Binder design against a Symploca pentapeptide repeat protein

The target is a pentapeptide repeat-containing protein from an unclassified Symploca, possibly a single domain of it: MTNCRRVFIMGADLSDADLRFAFLRGADLRGTDLKGADLRGADLRGADLKGTNLRGADLRETNLRGADLRETDLWGVDFTSAEVNQARFGGNLLISEYGKLYLIERGAIVS

The starting minibinder: LSEKTKKKLKEVEKELEEIAKRRKEEGLDPFNSEATSKSIVLILENAKSDELFEKILEQVSPWM

A model of the two together, with the target as the first chain:
Amino acid sequence: MTNCRRVFIMGADLSDADLRFAFLRGADLRGTDLKGADLRGADLRGADLKGTNLRGADLRETNLRGADLRETDLWGVDFTSAEVNQARFGGNLLISEYGKLYLIERGAIVS
Amino acid sequence: LSEKTKKKLKEVEKELEEIAKRRKEEGLDPFNSEATSKSIVLILENAKSDELFEKILEQVSPWM
Repeated sequence: MTNCRRVFIMGADLSDADLRFAFLRGADLRGTDLKGADLRGADLRGADLKGTNLRGADLRETNLRGADLRETDLWGVDFTSAEVNQARFGGNLLISEYGKLYLIERGAIVS
Repeated sequence: LSEKTKKKLKEVEKELEEIAKRRKEEGLDPFNSEATSKSIVLILENAKSDELFEKILEQVSPWM
């Protein structure tokens, strides 16, 4: 048992949810639908977001340090002022070359 | 959410607050149990049906 003190929410429908400033450090959110969700200022450090739908979500000022965002749908996502150091990206829908360079320059691991 | 589920949410919120307080009093709390408990309530409040609420509650029960 590695950590029973972190949140497990897999496959939940949280589309359009107001999750501003939510504390979800280390949470397991794989497969969650976060389409259009407002995550401004949320703490997602080390969270597992693999395979989530983030289309149109607002991630401004989120803390994504060490989070796993591989295989997420990132169309229309706003990363302005998000902390992405050591966050993992790869297999993402509709991320431009500019978007990839932006993330790399800010310390993300883009595969 | 139905009125029955909203009442259950208030009971769950109270339970989560008590758990978080106890973990804070235990000392080192690297996942900030008070903040985490509030985030669980926020997620449950956003459930779009009683059925989804119960599913999410079951998923978070190991944290409790």

All structures and changes in binding described here are computed predictions, not measurements.

1. F31I+A35P underperforms the starting design in silico. In the binder's second helix, F31 grazes the target and A35 rests against target F23. The variant cannot be placed reliably, perhaps because proline disrupts that helix. The starting design remains the baseline.

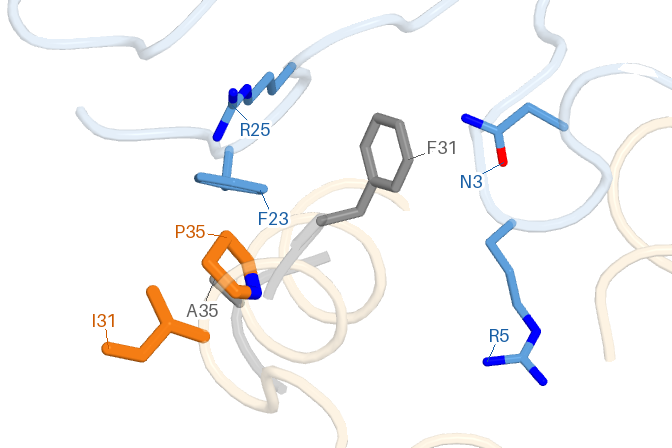
F31I+A35P laid onto the earlier pose near target N3, R5, F23 and R25, with old side chains gray, new ones orange and target residues blue. Dashes in these pictures mark polar contacts in a single prediction; the text follows the consensus of the predictions, so the two can differ.

2. R23H+L52D is predicted to be helpful and becomes the baseline. In the binder's first helix, R23 puts a positive charge beside target R5, whereas histidine keeps the contact and adds a hydrogen bond. In the third helix, L52D gives up contact with target D13. Relief of repulsion plausibly explains the gain, though neither edit is tested alone.

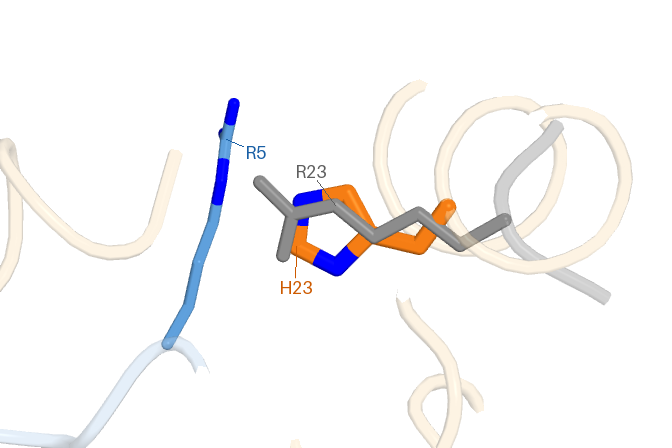
R23H beside target R5.

3. N32E outperforms the baseline in silico and is carried forward. Like asparagine, the glutamate lies against target F23, but it also forms a salt bridge with target R25 and a hydrogen bond with target T2. Its extra length and negative charge appear to suit this basic patch.

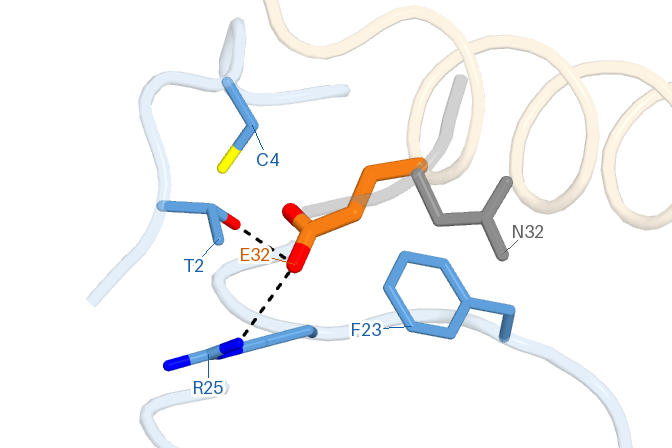
N32E with target T2, C4, F23 and R25.

4. L28F+N46D is predicted to be harmful and is dropped. In the binder's first loop, phenylalanine touches target N3, C4 and R5, just as leucine does. D46 stays against target A17 and adds a hydrogen bond to the target D18 backbone. Binder H23 loses its hydrogen bond to target R5, but the contacts offer no clear explanation.

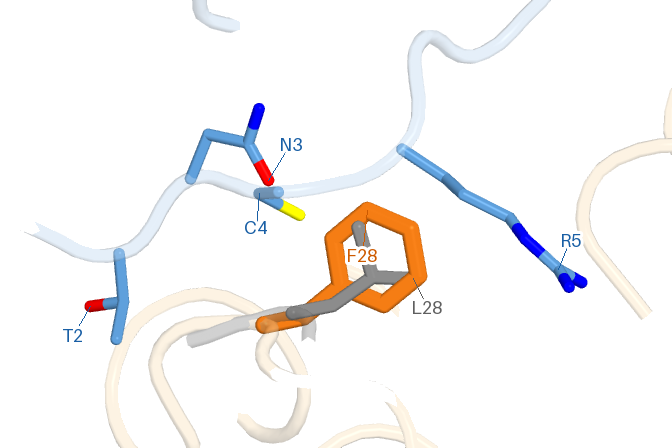
L28F beside target T2, N3, C4 and R5.

5. E26M underperforms in silico, so the glutamate stays. Binder E26, in the first helix, forms a salt bridge with target R5, while methionine finds no lasting partner. The neighboring binder backbone also loses its hydrogen bonds to target N3, suggesting that the charge pair steadies this region.

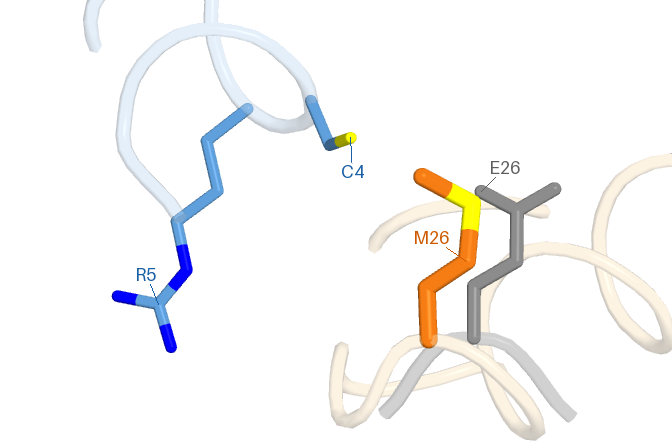
E26M near target C4 and R5.

6. H23E+K48E is predicted to be very harmful and is discarded. Binder E23 forms a salt bridge with target R5, but binder E26 loses its own. In the second loop, K48 touches target D13 and hydrogen-bonds to the target S15 backbone. Glutamate forfeits that bond and sets one negative charge beside another. Either edit could be responsible.

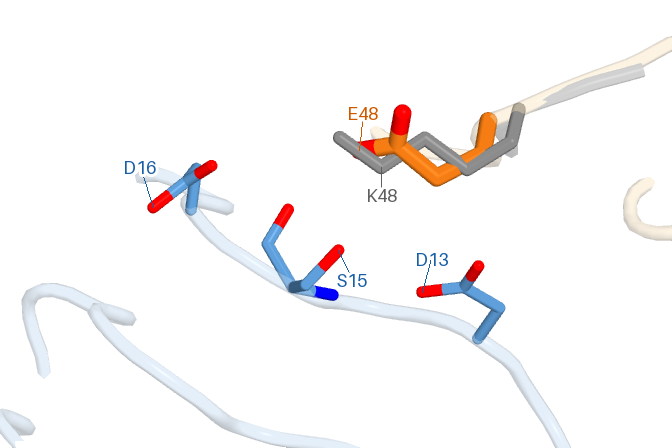
K48E near target D13, S15 and D16.

7. E32N+P62E falls short of the baseline in silico. Restoring asparagine keeps contact with target F23 but removes the links to target R25 and T2. Binder position 62 only brushes the target with either residue. Given variant 3, the reversal at 32 is the likelier cause.

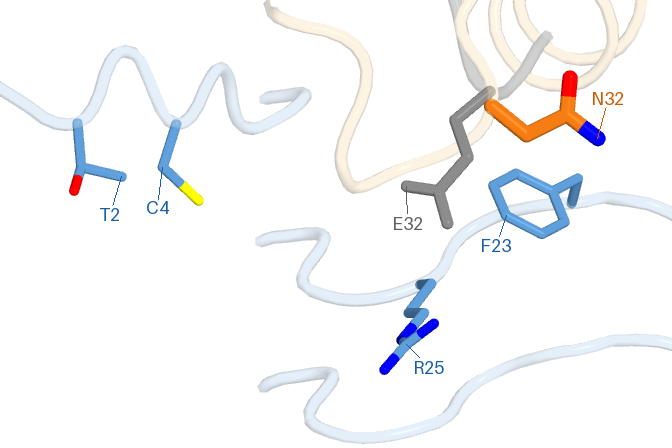
E32N with target T2, C4, F23 and R25.

8. L28F+I40Q+D52N underperforms by a wide margin in silico and is set aside. Binder I40 lies against target V7, whereas glutamine hydrogen-bonds to the target F8 backbone. Binder N52 bonds to the target D13 backbone, and F28 retains only target N3. The pose shifts and binder E26 loses its salt bridge, so the new hydrogen bonds seem poor compensation.

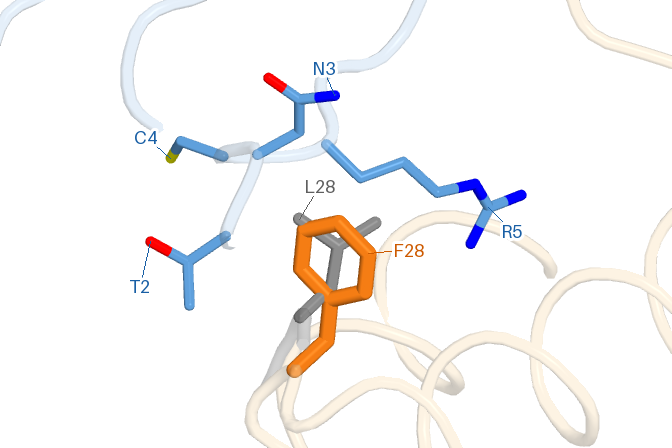
L28F near target T2, N3, C4 and R5.

9. I40L+N46G is predicted to be harmful, leaving the baseline in place. Leucine only skims target V7, which isoleucine meets closely, and glycine abandons target A17. Binder L42 also loses target L19. The second helix probably fits less snugly, and glycine may destabilize its end.

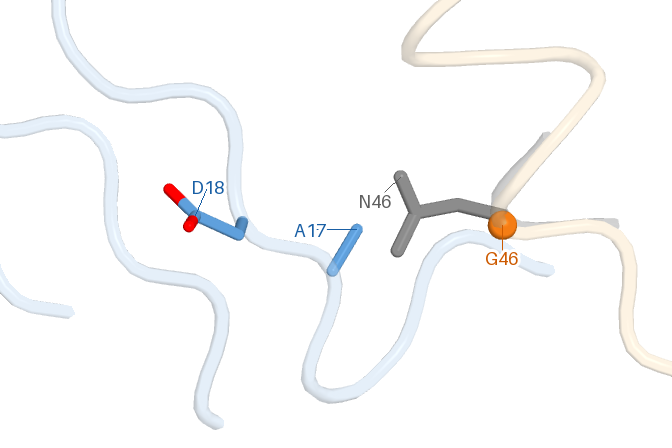
N46G near target A17 and D18.

10. E26A+V60W is rejected, underperforming severely in silico. Alanine cannot maintain the salt bridge with target R5, and tryptophan may be too bulky where binder V60 meets target V7 and I9. No dependable pose emerges, so both explanations are tentative.

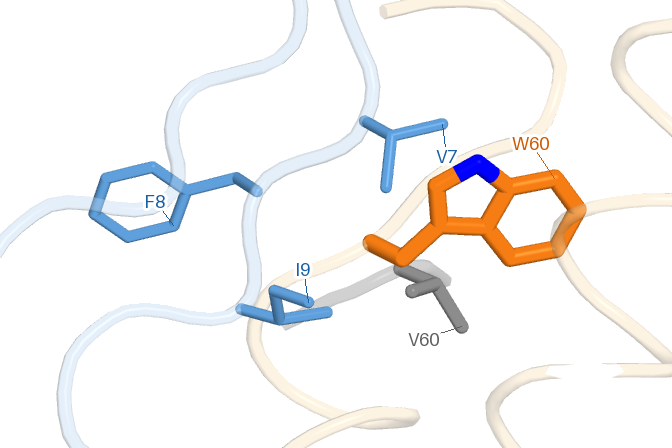
V60W with target V7, F8 and I9.

11. I56V+Q59N is predicted to be harmful and is not kept. Both edits shorten side chains on the binder's third helix. Valine scarcely reaches target A12, which isoleucine contacts. Asparagine preserves glutamine's hydrogen bond to the target M10 backbone but loses its packing against target F8, I9 and M10. Side-chain length appears to matter here.

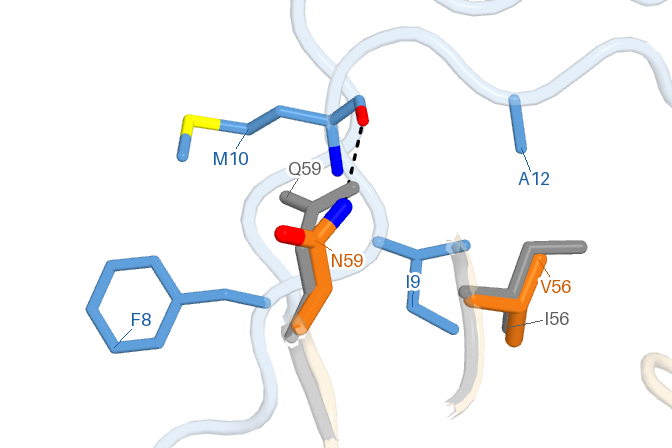
I56V+Q59N beside target F8, I9, M10 and A12.

12. I43V+D52N outperforms the baseline in silico and replaces it. Binder V43 keeps isoleucine's contacts with target I9 and L14, giving up target L24. Asparagine at 52 removes a negative charge beside target D13 and rests against that residue. Less repulsion may help, as may valine's fit, though D52N is also part of the unsuccessful variant 8.

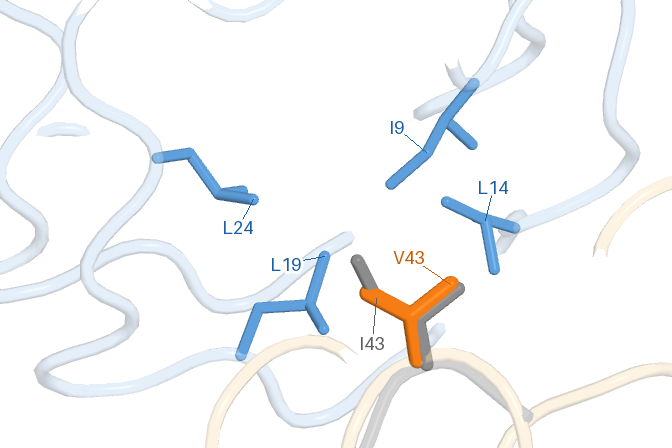
I43V among target I9, L14, L19 and L24.

13. D29Y+E32M+K48Y is predicted to be strongly harmful and goes no further. In the baseline, binder D29 shares a backbone hydrogen bond with target N3, E32 pairs with target R25, and K48 bonds to target S15. With all these charged residues replaced, the complex cannot be modelled with confidence, and no single edit can be blamed.

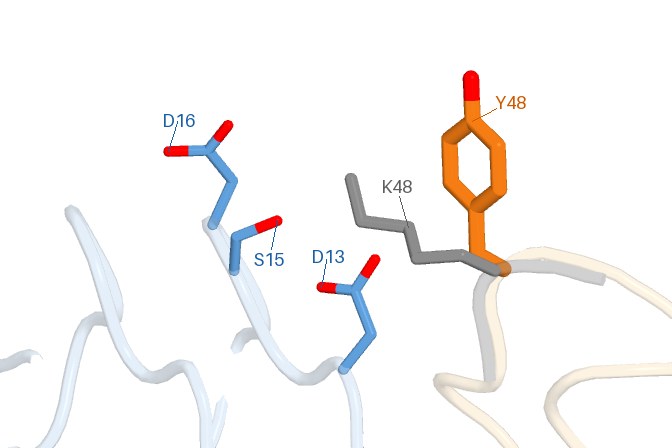
K48Y near target D13, S15 and D16.

14. K24I+L28D+S37A outperforms in silico, giving a new baseline. Binder D28 trades leucine's contacts with target N3 and C4 for a salt bridge with target R5, alongside that of binder E26. Binder positions 24 and 37 make no sustained target contact before or after, while binder K55 gains a hydrogen bond to the target G11 backbone. The added charge pair is the most direct explanation, although the other edits could help the binder fold.

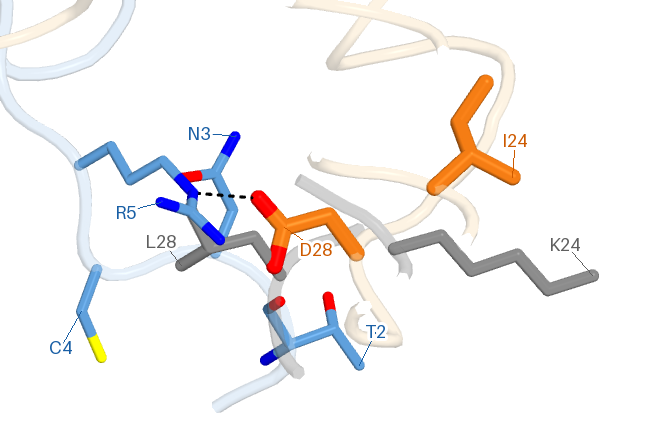
L28D+K24I with target T2, N3, C4 and R5.

15. H23E+V43A+K55L underperforms sharply in silico and is dropped. Binder E23 again pairs with target R5, and this time binder E26 and D28 both lose their salt bridges, which suggests competition for the arginine. Alanine hardly reaches target I9 and L14, and leucine loses lysine's bond to target G11. Each could contribute.

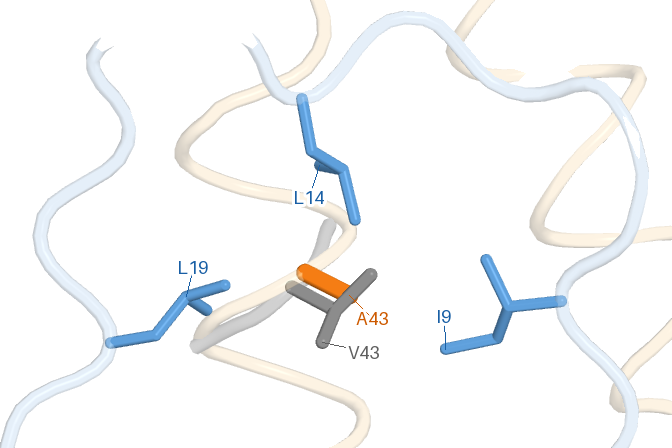
V43A near target I9, L14 and L19.

16. T36S+V43I is predicted to be harmful, so the baseline stands. Binder position 36 is marginal to the interface with either residue, and isoleucine at 43 touches target I9 and L14 as valine does. Binder S39 loses target A22, and binder Q59 loses target F8. Together with variant 12, this hints that valine fits better, without isolating it.

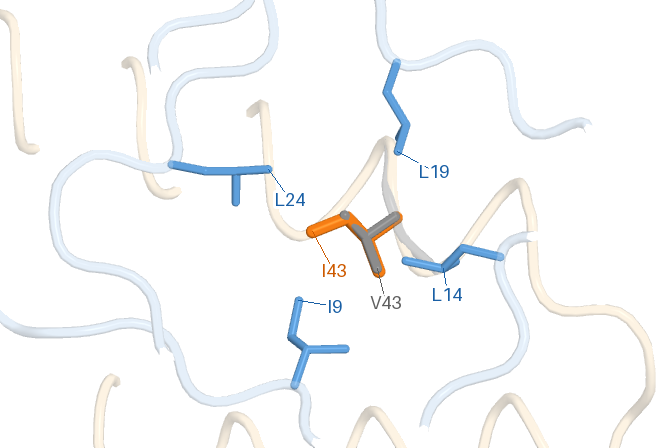
V43I among target I9, L14, L19 and L24.

17. E32H+L42R trails the baseline in silico. Histidine stays against target F23 but reduces the salt bridge with target R25 to a hydrogen bond. Arginine leaves target L19, leucine's partner, for a salt bridge with target D18 and hydrogen bonds to the nearby backbone. These polar gains apparently do not offset the losses.

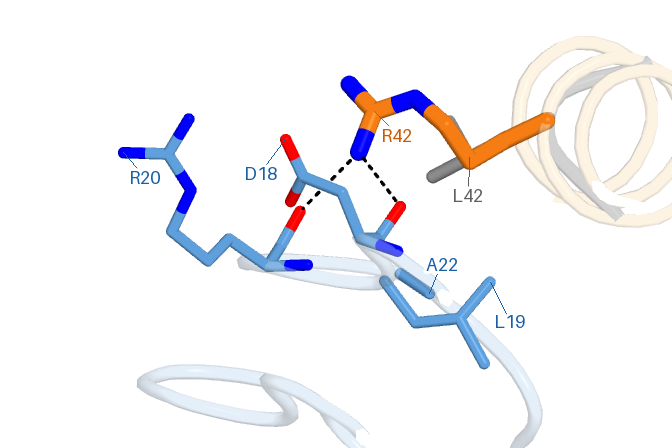
L42R near target D18, L19, R20 and A22.

18. E32Y+N52T is predicted to be harmful and is not adopted. Tyrosine touches target F23 but cannot replace the salt bridge with target R25. Binder position 52 is peripheral here with either residue, so the lost charge at 32 is the probable cause.

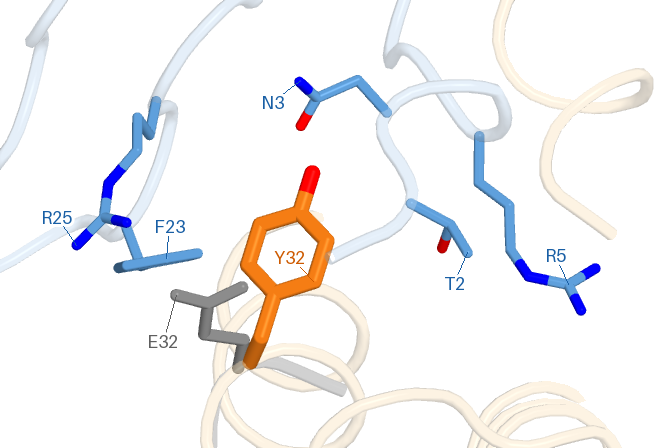
E32Y with target T2, N3, R5, F23 and R25.

The best design is variant 14, which carries R23H+K24I+L28D+N32E+S37A+I43V+L52N. It far outperforms the starting design in silico, and its interface is predicted with confidence.

Its sequence: LSEKTKKKLKEVEKELEEIAKRHIEEGDDPFESEATAKSIVLVLENAKSDENFEKILEQVSPWM

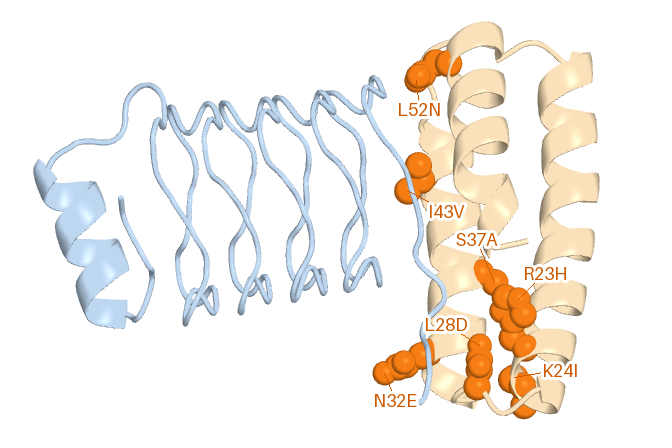
The final complex, with the target pale blue, the binder pale orange and side chains that differ from the start as orange spheres.

The predictions favor a binder that meets the target's arginines with well-placed acids. Binder E26 and D28 pair with target R5, supported by H23, and binder E32 pairs with target R25 while lying against target F23. Single edits support E26 and E32; the other preferences are inferred from combined edits. Near target D13 and S15, the favored binder residues are lysine at 48 and neutral asparagine at 52.

Between these charged regions, the models favor closely fitted, mostly nonpolar side chains. Binder A35 and S39 meet target F23, I40 meets target V7, L42 meets target L19, and V43 meets target I9 and L14. Binder I56, Q59 and W63 line the target stretch from R5 to A12, while binder S39, N46, K48, K55 and Q59 hydrogen-bond to the target backbone.

On the binder, the predictions argue against arginine or glutamate at 23, removing the acid at 26 or 32, and placing acids near target D13. Variants with proline at 35, bulky aromatics at 28 or 60, or shortened side chains at 46, 56 and 59 also fare poorly, as do those that trade nonpolar contact for polar bonds at 40 or 42.